# Shaping a nanobody against a DUF5131 family protein

The target is a bacterial DUF5131 family protein, or possibly one domain of it: MTYNDENVWMGVTVTRASEKKRLKELKGHIRSKHYHATFEPLFEDVGEIDLEGYEWTVIGTETGKRKGKVDANPEWVLHIVEQAKRNHIPVFMKEDLLPIMGEDRMIQELPEQFIEKIWKRK

The starting nanobody, numbered sequentially along its chain, is: EVQLVESGGGLVQPGRSLTLSCAASGFSSPFVLMGWYRQAPGKQRELVAAILDGIINYADSVKGRFTISRDNAKNSIYLQMNSLRPEDTALYYCAADDILRGGLDYWGQGTQVTVSS

In silico complex, binder last:
Amino acid sequence: MTYNDENVWMGVTVTRASEKKRLKELKGHIRSKHYHATFEPLFEDVGEIDLEGYEWTVIGTETGKRKGKVDANPEWVLHIVEQAKRNHIPVFMKEDLLPIMGEDRMIQELPEQFIEKIWKRK
Amino acid sequence: EVQLVESGGGLVQPGRSLTLSCAASGFSSPFVLMGWYRQAPGKQRELVAAILDGIINYADSVKGRFTISRDNAKNSIYLQMNSLRPEDTALYYCAADDILRGGLDYWGQGTQVTVSS
Repeated sequence: MTYNDENVWMGVTVTRASEKKRLKELKGHIRSKHYHATFEPLFEDVGEIDLEGYEWTVIGTETGKRKGKVDANPEWVLHIVEQAKRNHIPVFMKEDLLPIMGEDRMIQELPEQFIEKIWKRK
Repeated sequence: EVQLVESGGGLVQPGRSLTLSCAASGFSSPFVLMGWYRQAPGKQRELVAAILDGIINYADSVKGRFTISRDNAKNSIYLQMNSLRPEDTALYYCAADDILRGGLDYWGQGTQVTVSS
């Protein structure tokens, strides 16, 4: 399946290390001009991940009051950040990570395409 | 089907406050840019405030007076407008954009805010 629309972003969610194969499977099954990877809710350190071809990473933690709820560990979040930075991929930490990361460690980067759309719309 | 339902406009005296509300439905994306725009007679529509998750942007002319907020459970945004001035008089539009799904813009019909003595 191929998506040629410049504005369509295809994405995959990875919440645990056992799910990281989804990153490669998405690219293998769906051709798109843009890919994003979402790590929300983050339940554990996902380990080494292959971000080749991805242009945005989103990270978040479980919210709400579910029994057995898991709050993300800052080290798990930073492990994803390091890998995204090595690949020159913007990182977006959702607001629910603020209590966990603190203001000084929050990263909320957007792809250039979105910056123009969000802030320059008239 | 995406719908935006606005409320809260009215006629108020300078220095008073209003709260605008916009309820959104029909989005399936975790990333919906929402915001308030306004258009005064004879002028171009302009951004007032926009919000994406926790990221907020304000027009310079309203910073410190207006506050945008979002209630994710109700899928709604609000605009608290304090210290209103006659130059804030405009038709205020709620707008939404599913930024991952091709940049489709959705607009409400607008709610009138009139600030006059």

Every structure and binding effect described here is a computer prediction, not a measurement.

## CDR2 and the charged contacts

What happens when the binder's CDR3 changes from D to E at position 97?

Result: The change is predicted to be harmless but no real help, so the starting design remains the incumbent, the best so far. Either acid forms a salt bridge with target K117, and the longer E also rests against it. The shared charge probably matters more here than reach.

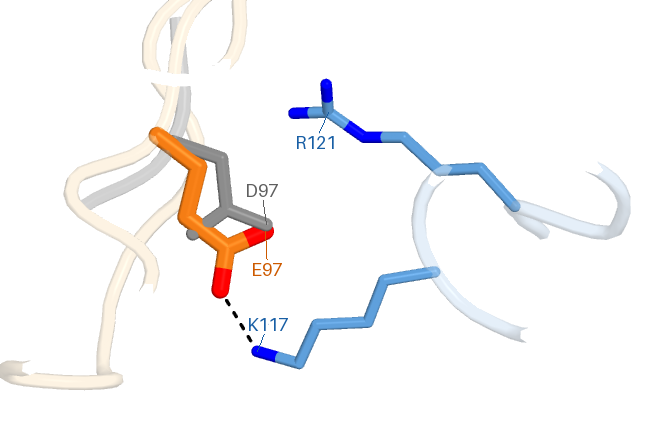
D to E at position 97, with the old side chain gray, the new one orange, and target K117 and R121 blue. Throughout, dashed lines are the polar contacts of just the one model drawn; only those that persist from model to model count as bonds in the text.

How does a mutant fare with D to N at position 53 and N to S at 57 in CDR2, plus D to G at 97 and G to S at 102 in CDR3?

Result: It scores below the incumbent and cannot be placed reliably on the target. Glycine cannot keep the salt bridge to target K117, and serine offers target W119 less surface, but neither can be singled out as the cause.

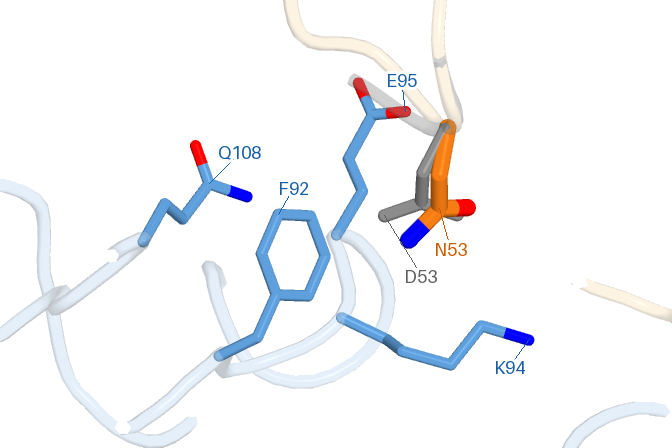
D to N at position 53, laid onto the earlier pose, with target F92, K94, E95 and Q108.

What does I to F at position 55, in CDR2, do alone?

Result: The mutant scores far above the incumbent and replaces it. The isoleucine lies against target F92, Q108 and W119; the phenylalanine keeps F92, reaches L110 and makes a backbone hydrogen bond to Q108. The broad ring probably covers this nonpolar patch better. Binder N57 loses target W119, but framework residues Y37 and L47 both gain contact with target I118.

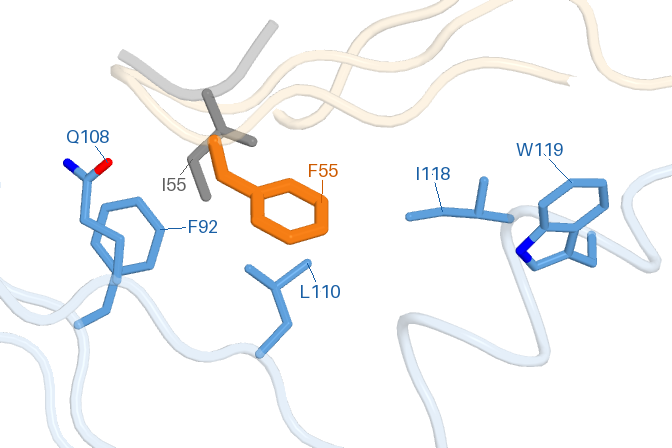
I to F at position 55, with target F92, Q108, L110 and W119.

What follows from P to E at position 30 in CDR1, D to V at 53 and F to Y at 55 in CDR2, and D to E at 105 in CDR3?

Result: The set is predicted to be helpful and is carried forward. Position 30, previously unengaged, gains a salt bridge to target K94. Binder V53 gives up hydrogen bonds but stays on target F92 and removes a negative charge beside target E95. The pose shifts, with binder Y55 on target L110, I115 and I118, while binder E105 keeps the bridge to target R121 but not K117. Better charge matching may explain the gain, though no change is isolated.

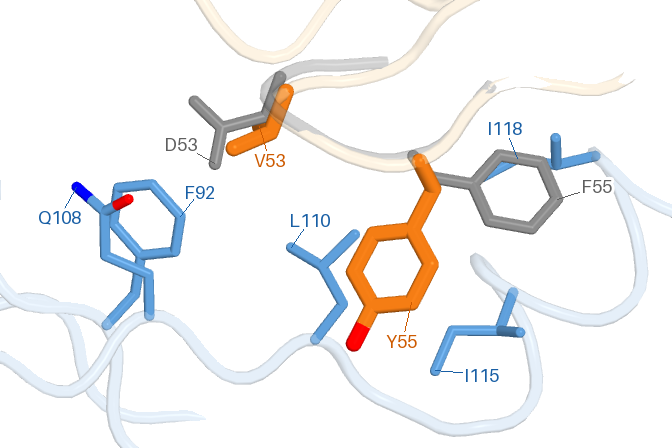
D to V at position 53 and F to Y at 55, the old binder laid onto the new pose, with target F92, L110, I115 and I118.

Within CDR3, what comes of D to E at position 97, I to M at 99 and R to L at 101?

Result: Scoring above the incumbent, this mutant takes its place. Binder E97 preserves salt bridges to target K117 and R121, and binder M99 preserves contact with target F114. Both now also lean on target K117, perhaps using their length to cover its hydrocarbon stem. Binder L101 only grazes target N7.

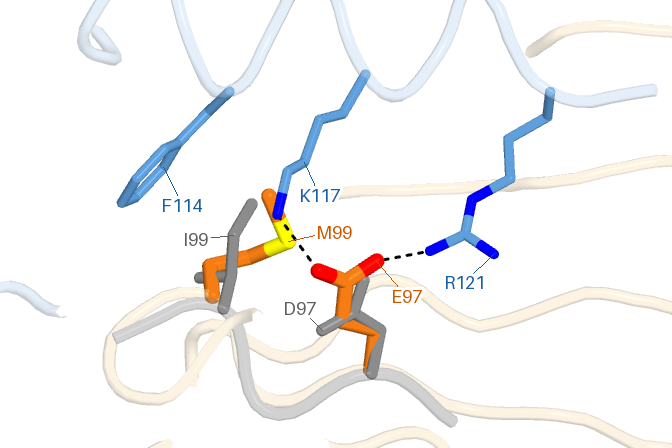
I to M at position 99 and D to E at 97, with target F114, K117 and R121.

## The target's aromatic surface

How do F to Y at position 31 in CDR1, Y to D at 55 in CDR2, and L to M at 100 and L to P at 101 in CDR3 work together?

Result: They are predicted to be very harmful, and no dependable binding arrangement emerges. In the incumbent, F31 sits on target W56, V58 and F92, and Y55 on target L110, I115 and I118. Bringing a hydroxyl and a charge to those oily surfaces could be costly, and proline may distort CDR3.

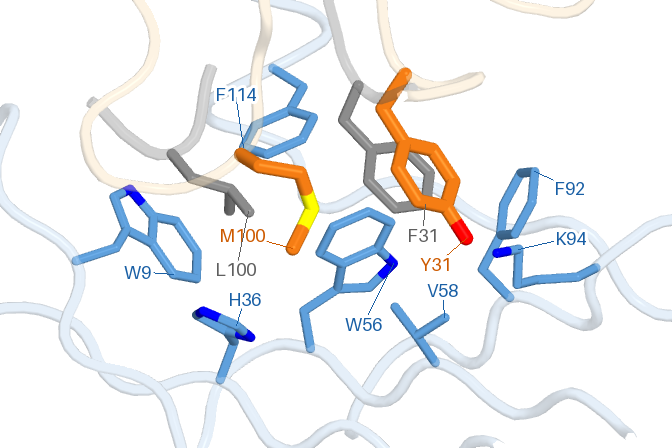
F to Y at position 31 and L to M at 100, with target W9, H36, W56, V58 and F92.

What about F to I at position 31, N to L at 57 and G to S at 103, one change in each CDR?

Result: This mutant scores far below the incumbent. Binder I31 keeps target W56 and F92 but no longer reaches V58. Binder L57 gains side-chain contacts but lacks the asparagine's hydrogen bond to the backbone of target I118. Either loss could matter, whereas position 103 has little contact to lose.

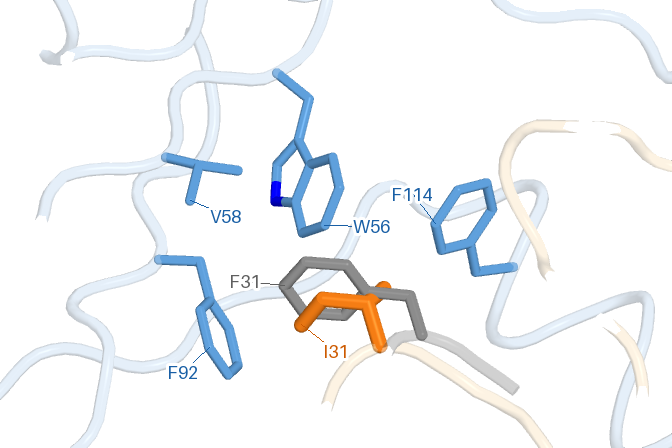
F to I at position 31, with target W56, V58 and F92.

Where does a mutant land with F to M at position 31, Y to G at 55 and M to W at 99?

Result: It scores far below the incumbent, and its placement is uncertain. Glycine removes the ring covering target L110, I115 and I118, a plausible cost. Tryptophan may also be too bulky for the methionine's place beside target F114 and K117.

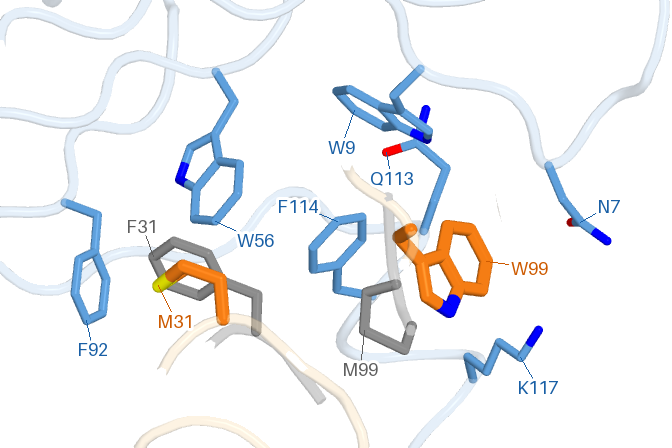
M to W at position 99 and F to M at 31, with target W56, F92, F114 and K117.

What is the effect of L to I at position 52 in CDR2, with L to W at 100 and L to Y at 101 in CDR3?

Result: The combination is predicted to be very harmful. Binder L52 spans target L110, F114 and I118, but isoleucine retains only L110. At position 100, tryptophan loses both packing and a backbone hydrogen bond with target W9, and binder G102 loses its backbone bond to target N7. The larger rings may push CDR3 out of alignment.

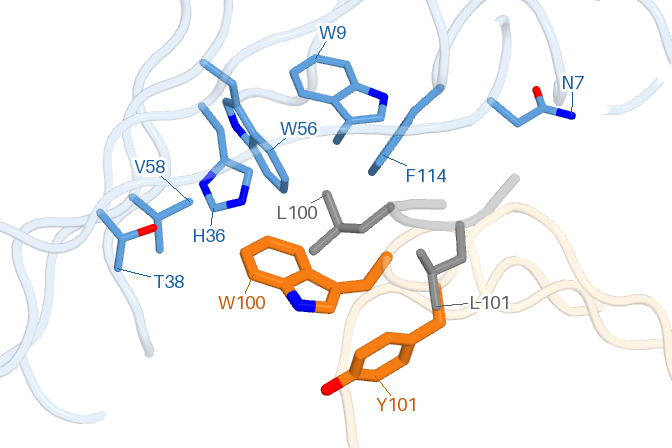
L to W at position 100 and L to Y at 101, with target N7, W9, H36 and W56.

How does the binder respond to S to N at position 29 and F to W at 31 in CDR1, plus G to K at 54 in CDR2?

Result: The mutant scores above the incumbent, and all three changes are kept. Binder W31 meets target W56, V58 and F92, just as phenylalanine does. Binder N29 makes no lasting contact, and K54 merely brushes target Q108. The larger ring may fill the patch more fully, but the contacts do not settle why the mutant gains.

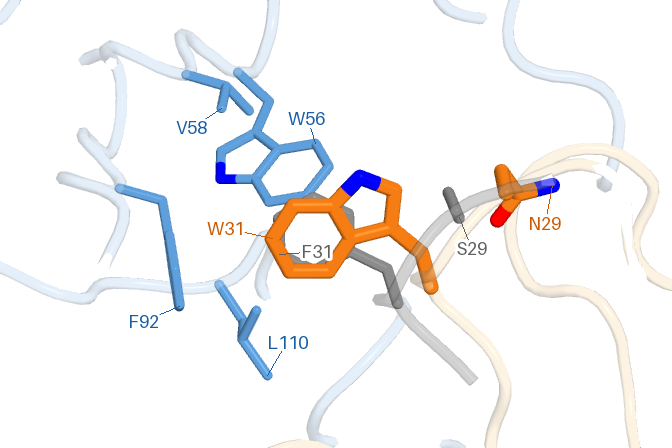
F to W at position 31 and S to N at 29, with target W56, V58 and F92.

## Around the target's C-terminal helix

What do Y to F at position 55 in CDR2, and L to Y at 104 and E to R at 105 in CDR3, produce?

Result: These changes are predicted to be harmful. The ring at position 55 keeps its partners, and position 104 hardly meets the target. Charge reversal at 105 is the likelier cause: its salt bridge to target R121 disappears, as does the one from binder E97 to that arginine.

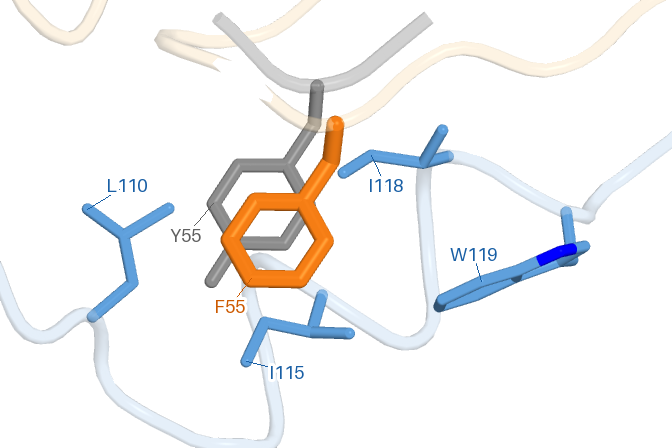
Y to F at position 55, with target L110, I115 and I118.

What happens with L to M at position 33 in CDR1, L to W at 52 in CDR2, and L to D at 104 and E to Q at 105 in CDR3?

Result: The mutant scores far below the incumbent. Binder W52 adds contact with target I115, but binder M33 loses target K117, and neutral Q105 cannot form a salt bridge with target R121. The bridges from binder E30 to target K94 and binder E97 to target K117 also vanish. Extra bulk apparently does not repay those losses.

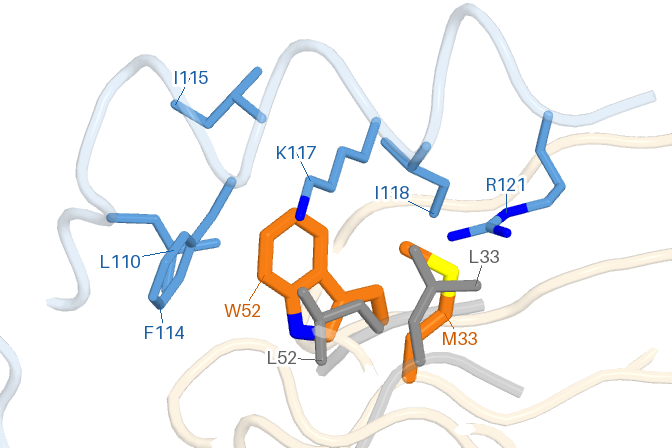
L to W at position 52 and L to M at 33, with target L110, F114, I115, K117 and I118.

In CDR3, how do M to L at position 99, L to M at 100 and G to T at 103 fare?

Result: Together they score below the incumbent. Position 99 still touches target F114 and K117, and 103 stays peripheral. Binder M100 picks up target W56 and F114 but lets go of W9, backbone hydrogen bond included, which may be the costly exchange.

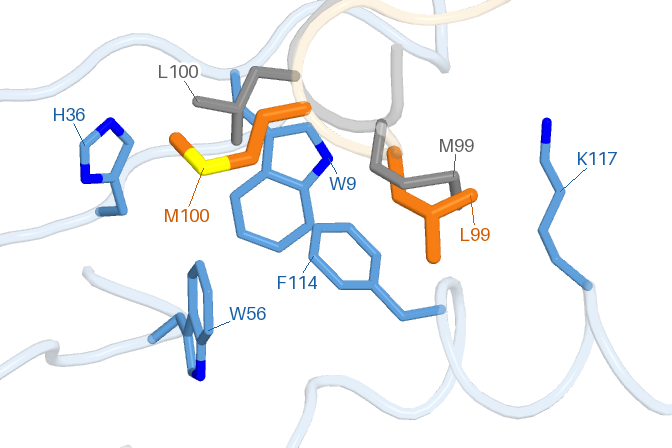
L to M at position 100 and M to L at 99, with target W9, H36, W56, F114 and K117.

What does the single CDR2 change N to F at position 57 do?

Result: It is predicted to be very harmful. The asparagine hydrogen-bonds to the backbone of target I118 and rests on W119; phenylalanine cannot make that bond and only skims both residues. Framework L47 also loses its hold on target K122. This end of the helix seems to suit a compact polar side chain.

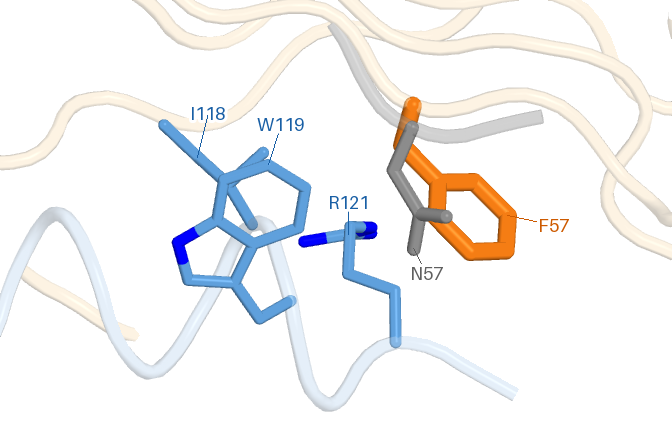
N to F at position 57, with target I118, W119 and R121.

What if CDR3 takes E to T at position 97, M to V at 99 and G to L at 102?

Result: The mutant scores far below the incumbent. Binder T97 loses the salt bridges to target K117 and R121, and V99 no longer reaches that lysine. Binder L102 gains packing against target N7 and F114, and binder E105 picks up target K117, but these gains seem unable to replace the acid at 97 and the reach at 99.

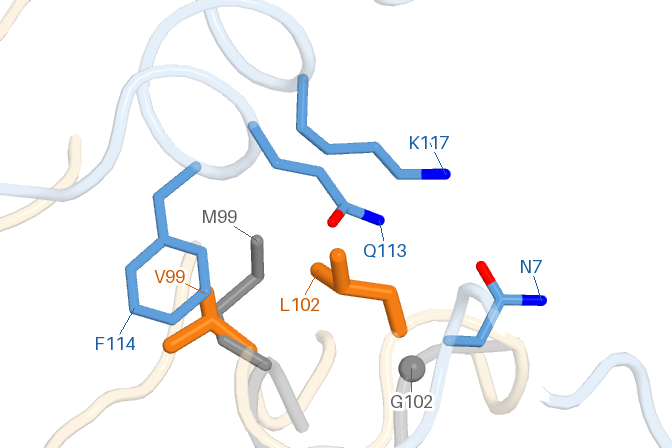
G to L at position 102 and M to V at 99, with target N7, F114 and K117.

What comes of W to F at position 31, E to D at 97 and M to I at 99?

Result: Restoring these starting residues is predicted to be harmful. Each position keeps its target partners, while contact with target F114 is lost by binder L52 and gained by binder L100. The larger side chains may fit more closely, but the contacts give no clear explanation.

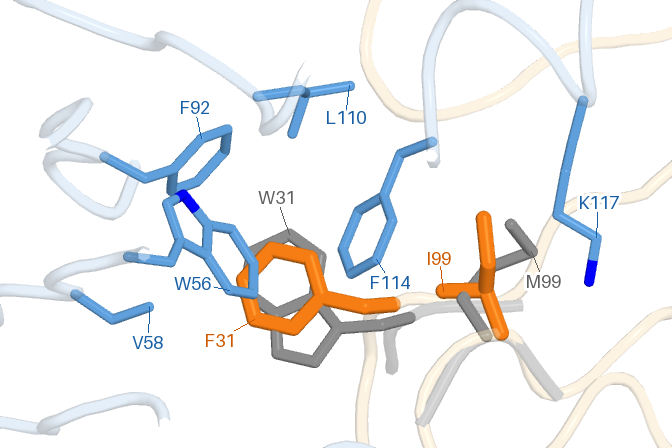
M to I at position 99 and W to F at 31, with target W56, V58, F92, F114 and K117.

## The nonpolar patch facing CDR2

How does L to H at position 52 fare alone?

Result: It scores far below the incumbent. Histidine touches target L110, F114 and I118 just as leucine does, but burying a polar ring among them probably costs hydrogen bonds to water with nothing in return. Elsewhere, binder E30 trades its salt bridge to target K94 for other contacts.

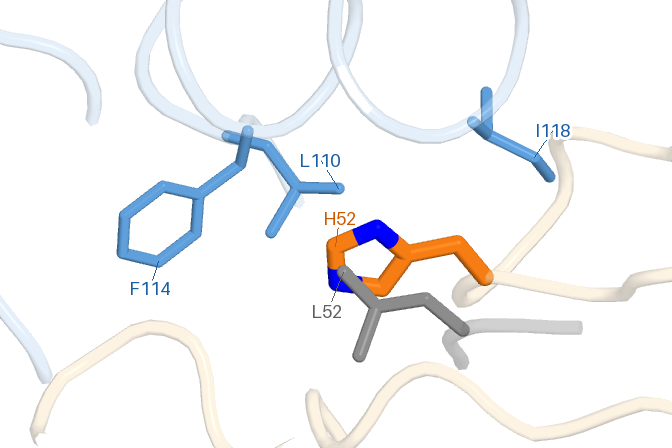
L to H at position 52, with target L110, F114 and I118.

What follows from Y to W at position 55 and I to M at 56 in CDR2, with L to T at 100 and L to M at 104 in CDR3?

Result: This set is predicted to be very harmful. Binder W55 keeps the tyrosine's partners, and positions 56 and 104 make no lasting contact. The small, polar T100 loses target W9 and H36, possibly unmooring CDR3. The pose also shifts, and binder L33 leaves target K117 and R121.

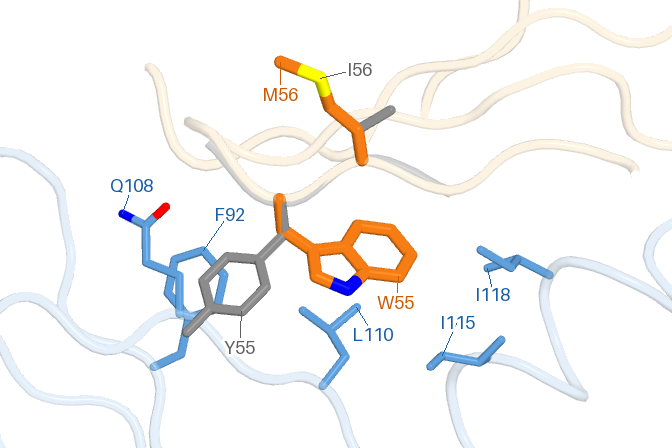
Y to W at position 55 and I to M at 56, the old binder laid onto the new pose, with target L110, I115 and I118.

What is the effect of W to M at position 31, L to I at 52 and G to A at 103?

Result: The mutant scores far below the incumbent. Binder M31 retains target W56, V58 and F92, though with less surface to offer, and binder A103 has no stable contact. Binder I52 loses target F114, as in the earlier mutant with this change. That suggests leucine's branching fits better, although isoleucine is never tested alone.

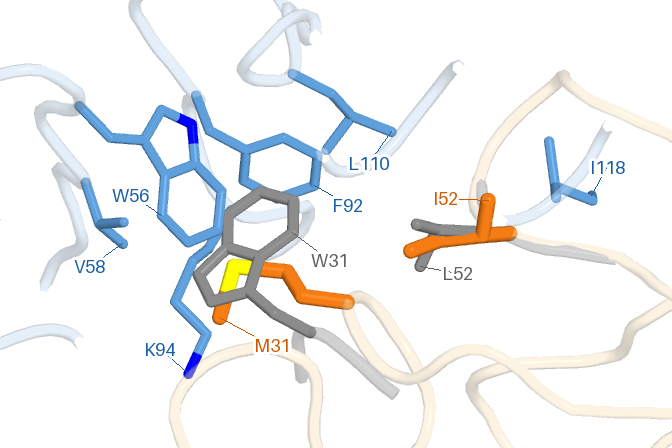
W to M at position 31 and L to I at 52, the old binder laid onto the new pose, with target W56, V58, F92, L110 and I118.

## The whole interface

The best design overall is the mutant that introduces N29, W31 and K54, inheriting E30, V53, Y55, E97, M99, L101 and E105. It scores far above the start, and its interface is predicted with confidence.

Its sequence is: EVQLVESGGGLVQPGRSLTLSCAASGFSNEWVLMGWYRQAPGKQRELVAAILVKYINYADSVKGRFTISRDNAKNSIYLQMNSLRPEDTALYYCAAEDMLLGGLEYWGQGTQVTVSS

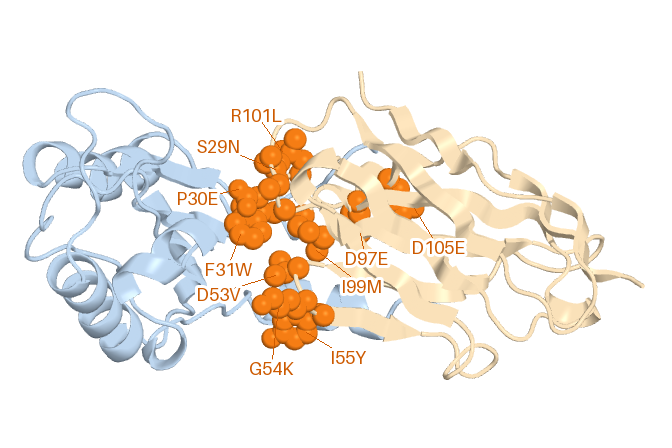
The final complex, with the target pale blue, the binder pale orange and side chains that differ from the start as orange spheres.

For this target, the predictions favor well-fitted nonpolar side chains. These are a large aromatic at binder position 31 against target W56, V58 and F92, leucine at 52 against target L110, F114 and I118, and an aromatic at 55 near target L110. In CDR3 they favor methionine at 99 beside target F114 and K117, and leucine at 100 with its backbone bonded to target W9.

Around these contacts, the predictions favor asparagine at binder position 57, bonded to the backbone of target I118, and acids at 30, 97 and 105 facing target K94, K117 and R121. An uncharged residue at 53 avoids likely repulsion from target E95. Single changes support the preferences at 52, 55 and 57; the rest are inferred from combinations.

The predictions disfavor a polar ring at 52, a bulky hydrophobe at 57, glycine or an acid at 55, removal of the acids at 97 or 105, and replacements at 100 that release target W9.